# Side-chain changes in an antibody Fv directed at TRAP

The site on the bacterial signal transduction protein TRAP poses a mixed chemical problem. Its helices and strands present hydrophobic side chains among charged ones and exposed backbone groups, so a binder must cover nonpolar surface while accommodating the polar atoms around it. The binder here is an antibody Fv. All structures and outcomes come from computed predictions, with no affinity measured.

Target sequence: MIIINAKLKVKEENRDEYLELMRKLVESSSQEPGNTFYHHYEDVKERNTFVVVENYKDEEAVQAHNHSDHFRAFSENVGKYISEEPVIDVAETK

Starting Fv: VH: QVQLVQSGAEVKKPGASVKVSCKAFGYTSRNDDTHWVRQAPGQGLEWVGWISVNLRGTNYAQKFQGRVTMTRDTSISTAYMELSRLRSDDTAVYYCARFSIMLYILHIWGQGTMVTVSS VL: DIQMTQSPSSVSASVGDRVTIACRASESIGKSLNWYQQRPGKAPQLLIYAGNELNSGVPSRFSGSGSGTDFTLTINSLQPEDFATYYCQQYLSEPPTFGGGTKLEIK

Predicted structure:
């Protein structure tokens, strides 16, 4: 199993548009055959600091997500909403 | 404050191999792929391939298939590109760059490694 | 492979001029296009991503436009530090491919 944590910081003026974009991404990504978890959370202490927690069966499932139309649509639009480069951590379960 | 530091310039003869290193400093992300891009003197940018740090994937441009091998050592945050059976048209500056899958950008670049292939 | 064609291959302009650089894809790439600046002897640096999004720290005199197959990089009020070569790059499909570059020379 592969676990991905993607951390994003969003400009306050862009919060509502970002959340709408992210809702679409979560809906489509959670329907992927190889995805086993796809949820978006906000930091309780730091407004507009978010994490996406993603679980995938294997590397092929991650590549399918990365090349999906819904992920590319997200990637084309998210940059204008964020205040800094996203931080992505990947782990493989033993 | 992410930085990529590459190994020094190399002079090789035709038929030899070269191995360029790219060491990452100053960040905790381990997901982003390392891309290799080369630039022959006076020419444009040419993509060589990528290696994934944790997903064990590689992808090479077709013209380099069979001559390039990309590897990594995660214990020292270093990626490597080895090019074999060198020929004079492999003379170029070889760059490593950090690819952000979230934004689809080559955001952070190494300083480049000049590889000269001459008889 | 998706072919990227840049024009012009070089341009000479004066400080204060407006310069436009074109990039054309061999097939539709949506907005999956980046622009890079490369100063002499330096590694490329990201200017614009997703067709029109300005990278952090890039001066507002730079802008990108277009979608599909035709893209434009515009520099308003050219400055001496803008002497460089500019590359477009598609990322819709692998391999990611670069345009041939546009060398901008300041008179």
């Amino acid at each position: 199993m592969i676990i991905i944590n993607a951390k994003l910081k969003v400009k306050e003026e862009n919060r509502d548009e970002y959340l709408e974009l992210m809702r679409k991404l979560v809906e489509s990504s959670s329907q992927e055959p190889g995805n086993t978890f796809y949820h978006h959370y906000e930091d309780v202490k730091e407004r507009n600091t978010f994490v996406v927690v993603e679980n995938y069966k294997d590397e092929e499932a991650v590549q399918a997500h990365n090349h999906s139309d819904h992920f590319r649509a997200f990637s084309e639009n998210v940059g204008k909403y964020i205040s800094e480069e996203p931080v992505i951590d990947v782990a493989e379960t033993k | 404050q992410v930085q990529l530091v590459q190994s020094g310039a190399e002079v090789k003869k035709p038929g030899a191999s070269v191995k360029v290193s790219c060491k990452a400093f100053g960040y905790t992300s381990r997901n982003d792929d390392t891309h290799w891009v080369r630039q022959a003197p006076g020419q444009g940018l040419e993509w060589v391939g990528w290696i994934s740090v944790n997903l064990r994937g590689t992808n090479y441009a077709q013209k380099f298939q069979g001559r390039v091998t990309m590897t990594r050592d995660t214990s020292i945050s270093t990626a490597y590109m080895e090019l074999s059976r060198l020929r004079s048209d492999d003379t170029a500056v070889y760059y490593c760059a950090r690819f952000s899958i979230m934004l689809y950008i080559l955001h952070i670049w190494g300083q480049g490694t000049m590889v000269t292939v001459s008889s | 492979d998706i072919q990227m064609t840049q024009s012009p291959s070089s341009v000479s302009a004066s400080v204060g001029d407006r310069v436009t650089i074109a990039c054309r894809a061999s097939e539709s790439i949506g907005k999956s296009l980046n622009w890079y600046q490369q100063r002499p002897g330096k590694a490329p640096q990201l200017l614009i991503y997703a067709g029109n999004e300005l990278n952090s720290g890039v001066p507002s005199r730079f802008s990108g436009s277009g979608s599909g197959t035709d893209f434009t990089l515009t520099i308003n009020s050219l400055q001496p530090e803008d002497f460089a070569t500019y590359y477009c790059q598609q990322y819709l499909s692998e391999p990611p491919t670069f345009g041939g570059g546009t060398k901008l020379e300041i008179k």

Residues are numbered sequentially along each chain, without an antibody numbering scheme. Each mutant is made from the running best and compared with it.

## Tyrosine in place of heavy-chain Asn31

Heavy-chain Asn31, in CDR-H1, lies against target Ile88 and Val90. With tyrosine in its place, predicted affinity decreases, and the starting design remains the running best. The mutant cannot be placed reliably on the target, so its contacts offer no explanation.

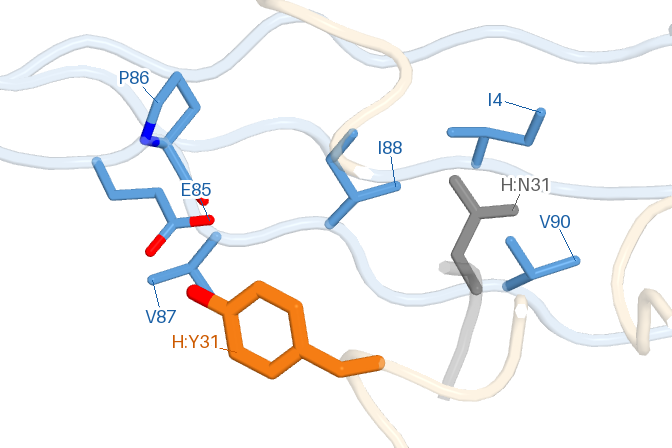
Tyrosine (orange) in place of heavy-chain Asn31 (gray) is overlaid on the earlier design's pose, with target residues including Ile4, Ile88 and Val90 in blue. Only one of the repeated predictions is pictured each time, with dashes for its possible hydrogen bonds; the text counts only contacts that most of the models share.

## Histidine in place of heavy-chain Ser100

Heavy-chain Ser100, in CDR-H3, only grazes target Glu85. The histidine mutant is far superior by the score and becomes the running best.

The new side chain rests against target Glu85, Pro86 and Ile88 and hydrogen-bonds to the Pro86 backbone. It probably fills space that serine leaves empty while satisfying a polar backbone group. Elsewhere, heavy-chain Met102 trades target Phe71 for Leu8, and light-chain Tyr49 loses its hydrogen bond to target Gly79.

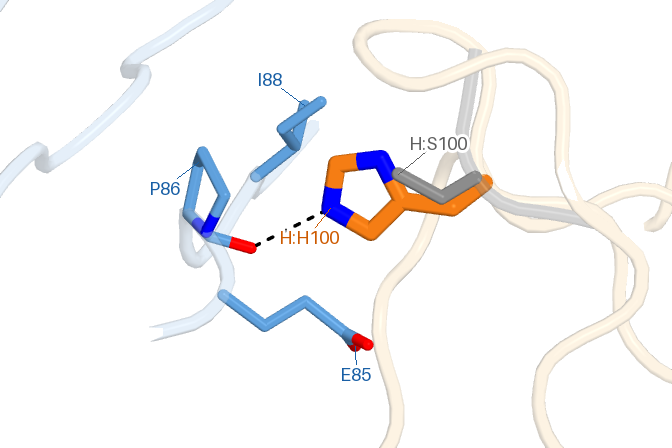
Histidine in place of heavy-chain Ser100 is shown with target Glu85, Pro86 and Ile88.

## Tryptophan in place of light-chain Pro96

Light-chain Pro96, in CDR-L3, makes no persistent contact with the target. Tryptophan here is expected to hurt and is not kept.

It finds no steady partner either, but heavy-chain Met102 shifts from target Leu8 back to Phe71 and loses its backbone hydrogen bond to target Ser75. The bulky ring may act indirectly by disturbing CDR-H3.

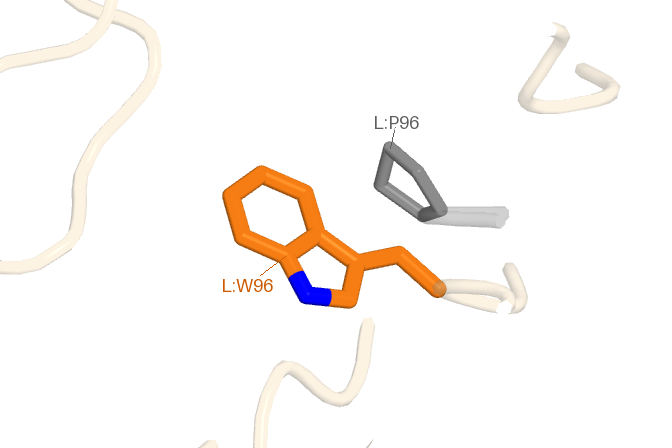
Tryptophan in place of light-chain Pro96 has no target residue near enough to be drawn.

## Isoleucine in place of heavy-chain His100

Heavy-chain His100 touches target Glu85, Pro86 and Ile88 and bonds to the Pro86 backbone. Predicted affinity decreases sharply with isoleucine, so histidine stays.

No dependable pose emerges for this mutant. Since serine and isoleucine both trail histidine, the position probably needs size and hydrogen-bonding ability together.

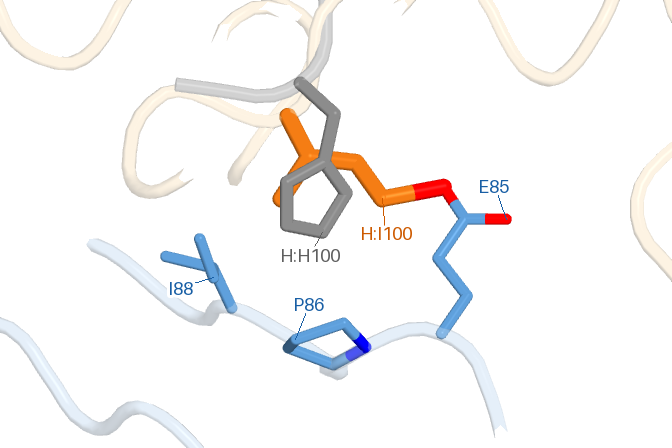
Isoleucine in place of heavy-chain His100 appears beside target Glu85, Pro86 and Ile88.

## Tyrosine in place of heavy-chain Asn31, with heavy-chain His100 present

Heavy-chain Asn31 still lies against target Ile88 and Val90. In this background, the tyrosine mutant is predicted to bind more tightly and becomes the running best.

Tyrosine keeps both contacts, reaches target Ile4 and Val62, and hydrogen-bonds to target Asn66, while its backbone pairs with that of target Ile88. A ring tipped with a hydroxyl plausibly suits this hydrophobic patch and its polar edge. The two tyrosine mutants differ only at heavy-chain position 100, so the benefit depends on the histidine, which may steady the Fv against the same strand.

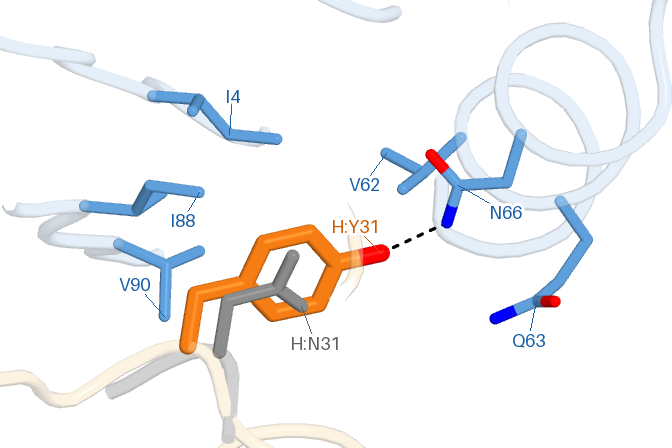
Tyrosine in place of heavy-chain Asn31 is shown among target Ile4, Val62, Asn66, Ile88 and Val90.

## Isoleucine in place of light-chain Glu53

Light-chain Glu53, in CDR-L2, contacts target Gly79 and Lys80. Isoleucine leaves predicted affinity essentially unchanged, and the running best stands.

It touches the same residues, suggesting that a negative charge beside the lysine adds little. The backbone hydrogen bond from heavy-chain Gly57 to target Glu59 disappears without evident cost.

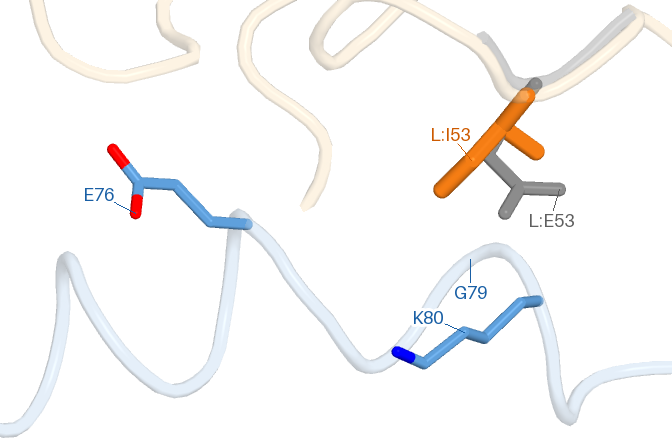
Isoleucine in place of light-chain Glu53 is drawn with target Glu76, Gly79 and Lys80.

## Aspartate in place of heavy-chain His107

Heavy-chain His107, in CDR-H3, leans on target Glu85 and hydrogen-bonds to it. The aspartate mutant is far inferior by the score and is dropped.

Both interactions give way to a close approach of two carboxylates. Repulsion, added to the lost bond, is the likely cause.

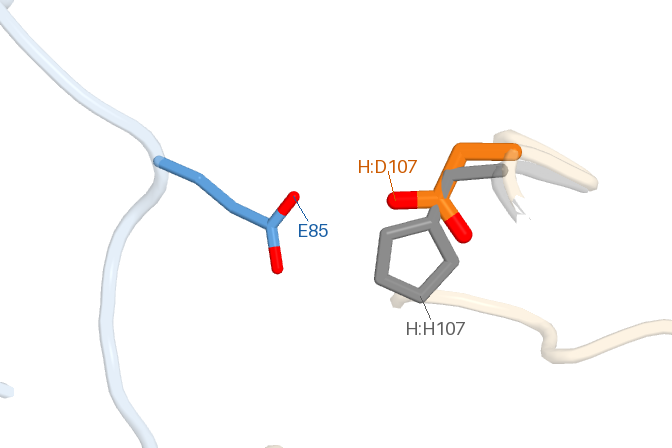
Aspartate in place of heavy-chain His107 appears next to target Glu85.

## Threonine in place of heavy-chain Gly57 and glutamine in place of light-chain Glu94

Heavy-chain Gly57, in CDR-H2, hydrogen-bonds through its backbone to target Glu59, while light-chain Glu94, in CDR-L3, just brushes target His67. The double mutant is predicted to bind more weakly, and neither change is kept.

Threonine loses the bond and only skims target Glu59 and Gln63, and glutamine remains marginal at target His67. Heavy-chain Arg30 gains a salt bridge to target Asp89. The decline cannot be assigned to either change alone.

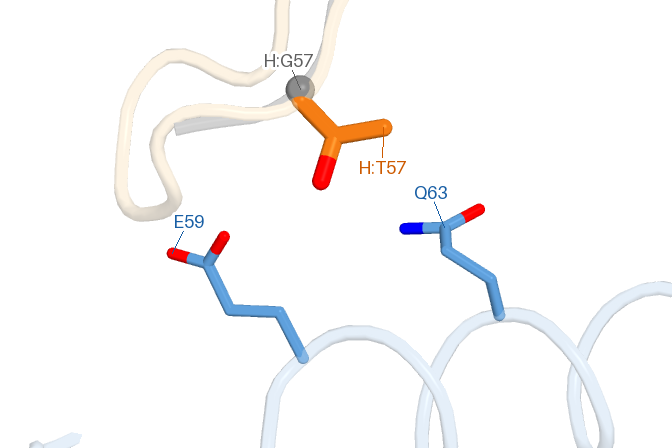
Threonine in place of heavy-chain Gly57 is shown with target Glu59 and Gln63.

## Leucines in place of heavy-chain Arg30 and Tyr104

Heavy-chain Arg30, in CDR-H1, pairs its backbone with that of target Ile88. Heavy-chain Tyr104, in CDR-H3, bonds to the backbone of target Asn66 and lies against target Phe71, Arg72 and Ser75. Leucine at both positions is expected to hurt, and the pair is set aside.

Heavy-chain Leu30 makes only glancing contact with target Ile88 and Val90, and heavy-chain Leu104 retains just target Arg72 and Ser75. Heavy-chain Gly57 also loses its bond to target Glu59. Either change could be responsible.

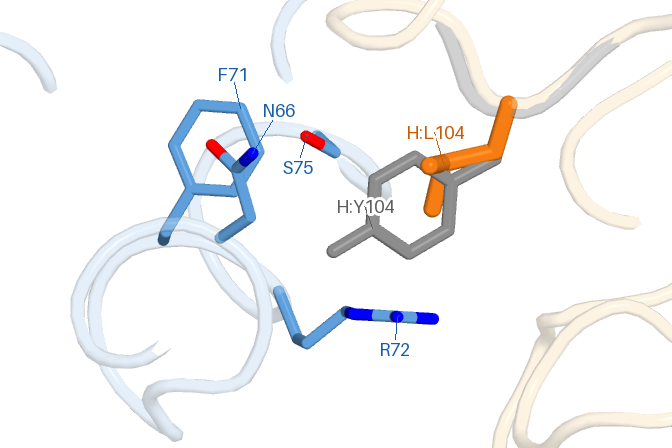
Leucine in place of heavy-chain Tyr104 is drawn with target Asn66, Phe71, Arg72 and Ser75.

## Isoleucine in place of heavy-chain Met102

Heavy-chain Met102, in CDR-H3, nestles among target Leu8, Phe74 and Pro86, with its backbone bonded to target Ser75. Predicted affinity decreases with isoleucine, and methionine is retained.

Isoleucine preserves the bond and touches target Pro86 and Ile88, but no longer reaches Leu8 or Phe74. A long, flexible side chain probably enters this hydrophobic recess more deeply than a short, branched one.

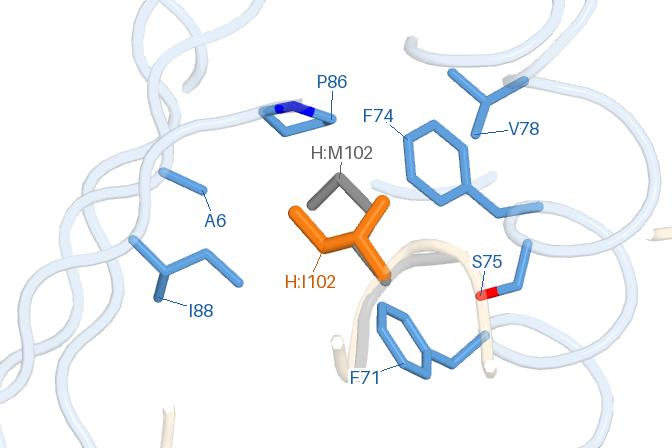
Isoleucine in place of heavy-chain Met102 appears with target residues including Phe74, Ser75, Pro86 and Ile88.

## Phenylalanine in place of heavy-chain Thr28 and valine in place of light-chain Ala50

Heavy-chain Thr28, in CDR-H1, scarcely meets target Asp89, and light-chain Ala50, in CDR-L2, sits against target Glu76. This mutant is predicted to bind much more weakly and is discarded.

Phenylalanine finds no lasting contact, while valine still touches target Glu76. Heavy-chain Tyr31 loses its packing against target Ile88, and heavy-chain Gly57 its bond to target Glu59, although heavy-chain Arg56 now touches that glutamate. Added bulk at either position may shift the Fv on the target.

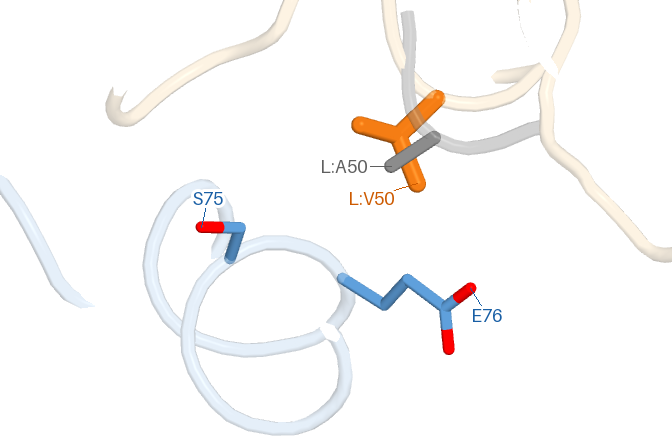
Valine in place of light-chain Ala50 is shown beside target Ser75 and Glu76.

## Isoleucine in place of heavy-chain Tyr104

Heavy-chain Tyr104 spans target Phe71, Arg72 and Ser75 and bonds to the backbone of target Asn66. With isoleucine there, the design is far inferior by the score, and the running best is unchanged.

Isoleucine touches only target Arg72 and Ser75. Farther away, heavy-chain Tyr31 loses target Ile4, heavy-chain Leu55 moves from target Ile2 to Gln63, and heavy-chain Gly57 releases target Glu59. A short, branched, wholly nonpolar side chain appears to fit poorly here.

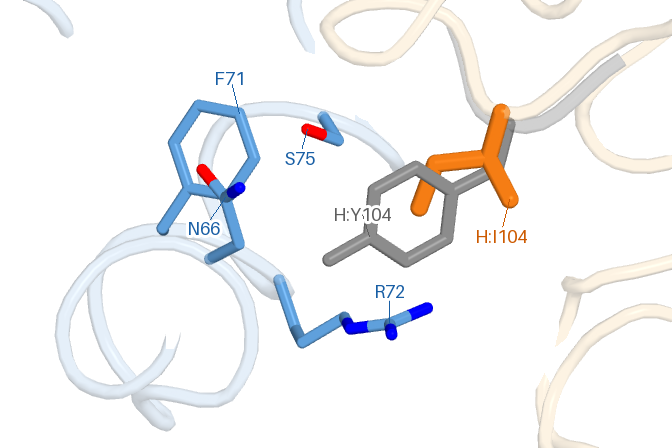
Isoleucine in place of heavy-chain Tyr104 is drawn with target Asn66, Phe71, Arg72 and Ser75.

## Arginine in place of heavy-chain Tyr104 and isoleucine in place of light-chain Glu53

Heavy-chain Tyr104 engages target Asn66, Phe71, Arg72 and Ser75, and light-chain Glu53 contacts target Gly79 and Lys80. Predicted affinity increases with the two changes, and both enter the running best.

Light-chain Ile53 keeps the glutamate's contacts. Heavy-chain Arg104 touches only target Arg72 and Ser75, as leucine and isoleucine do, and light-chain Tyr91 loses its backbone bond to target Arg72. The contacts therefore do not explain the gain. The light-chain change is neutral alone, which points to the arginine or to the combination. Length and a polar tip, shared by arginine and tyrosine, may be what the position favors.

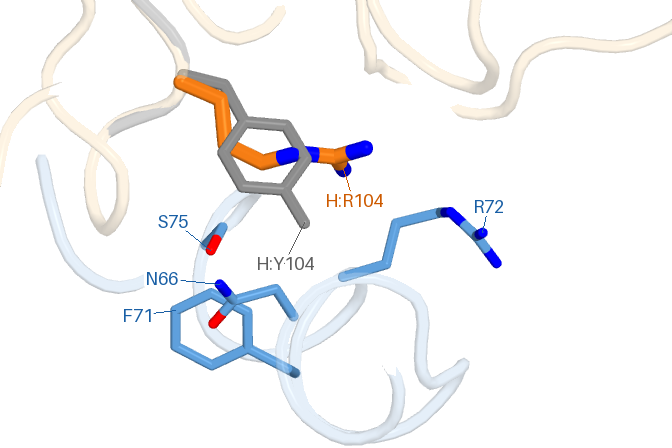
Arginine in place of heavy-chain Tyr104 is drawn with target Asn66, Phe71, Arg72 and Ser75.

## Threonine in place of heavy-chain Arg30

Heavy-chain Arg30 now lies against target Asp89 in a salt bridge, besides pairing with the backbone of target Ile88. The threonine mutant is about equal by the score and is not adopted.

Threonine keeps only the backbone bond, while heavy-chain Leu103 gains contact with target Ile82. The salt bridge thus seems dispensable.

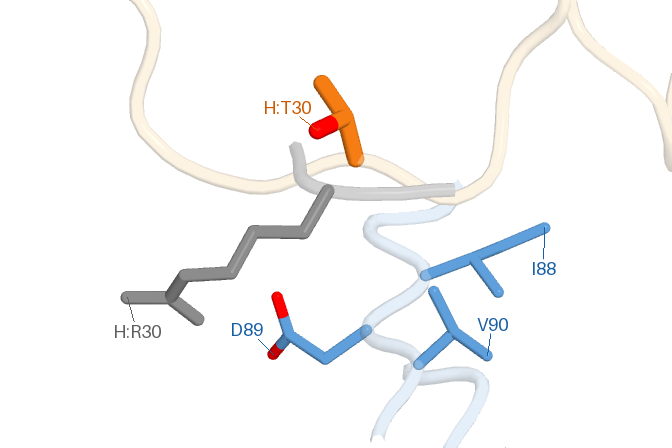
Threonine in place of heavy-chain Arg30 appears with target Ile88, Asp89 and Val90.

## Threonine in place of heavy-chain Gly57

The backbone of heavy-chain Gly57 hydrogen-bonds to target Glu59. Threonine alone is expected neither to help nor to hurt, so glycine stays.

Threonine only grazes that glutamate, and heavy-chain Arg56 loses its own backbone bond to it, so these bonds probably contribute little. This casts suspicion on light-chain Gln94 in the earlier pair, although the backgrounds differ.

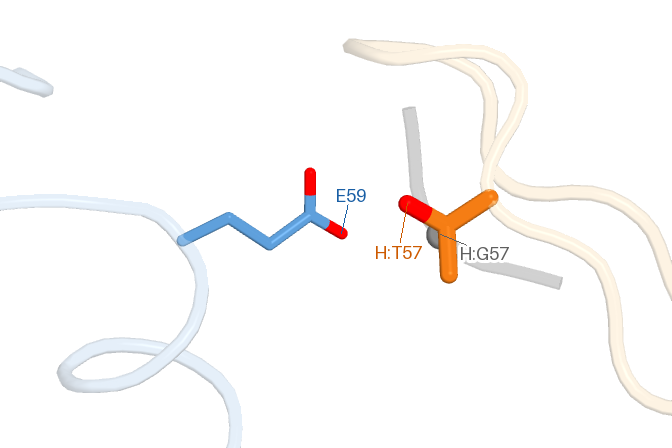
Threonine in place of heavy-chain Gly57 is shown beside target Glu59.

## Asparagine in place of heavy-chain Arg56

Heavy-chain Arg56, in CDR-H2, bonds to target Glu59 through its backbone. Predicted affinity holds roughly steady with asparagine, and the change is not carried forward. The bond persists, as is reasonable for a contact that does not involve the side chain.

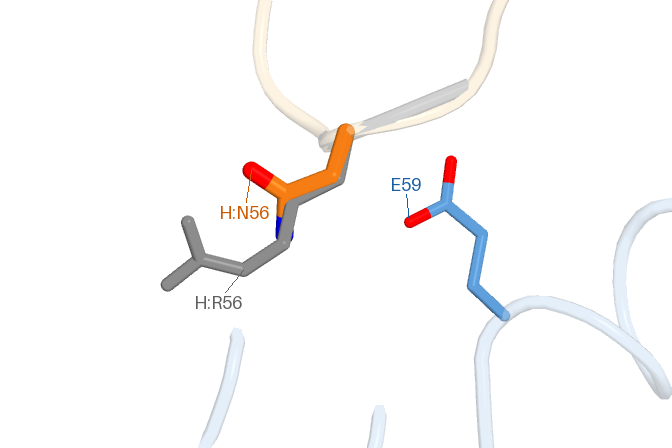
Asparagine in place of heavy-chain Arg56 appears next to target Glu59.

## The best design and what the predictions favor

The overall best carries heavy-chain Tyr31, His100 and Arg104 with light-chain Ile53. It is far superior to the starting Fv by the score, and its interface is predicted with confidence.

Final Fv: VH: QVQLVQSGAEVKKPGASVKVSCKAFGYTSRYDDTHWVRQAPGQGLEWVGWISVNLRGTNYAQKFQGRVTMTRDTSISTAYMELSRLRSDDTAVYYCARFHIMLRILHIWGQGTMVTVSS VL: DIQMTQSPSSVSASVGDRVTIACRASESIGKSLNWYQQRPGKAPQLLIYAGNILNSGVPSRFSGSGSGTDFTLTINSLQPEDFATYYCQQYLSEPPTFGGGTKLEIK

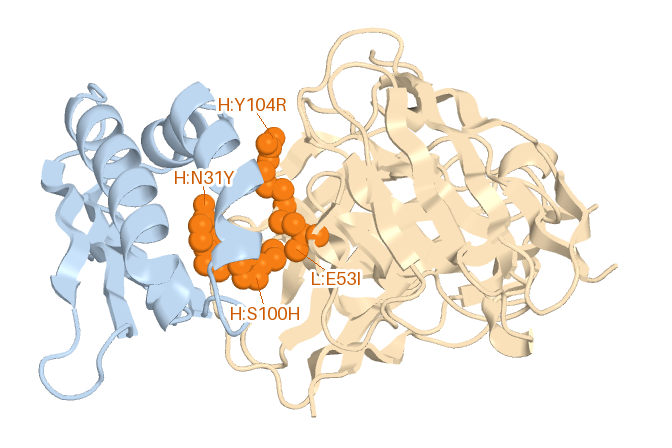
The whole final complex shows the target in pale blue, the Fv in pale orange and the side chains that differ from the start as orange spheres.

The predictions favor an interface carried by CDR-H3 and CDR-H1, with side chains that combine packing and hydrogen bonding. Heavy-chain His100 does both at target Pro86 and, once it is present, heavy-chain Tyr31 covers the hydrophobic patch around target Ile4 and Val62 while bonding to Asn66. Heavy-chain position 102 favors the reach of methionine, position 107 a hydrogen-bond partner for target Glu85, and position 104 apparently a long side chain with a polar end. Heavy-chain positions 30, 56 and 57 and light-chain position 53 tolerate the single changes tried.

The predictions disfavor a negative charge beside target Glu85, isoleucine at heavy-chain positions 100, 102 or 104, and tryptophan at light-chain position 96. They also weigh against enlarging heavy-chain position 28 and light-chain position 50 together.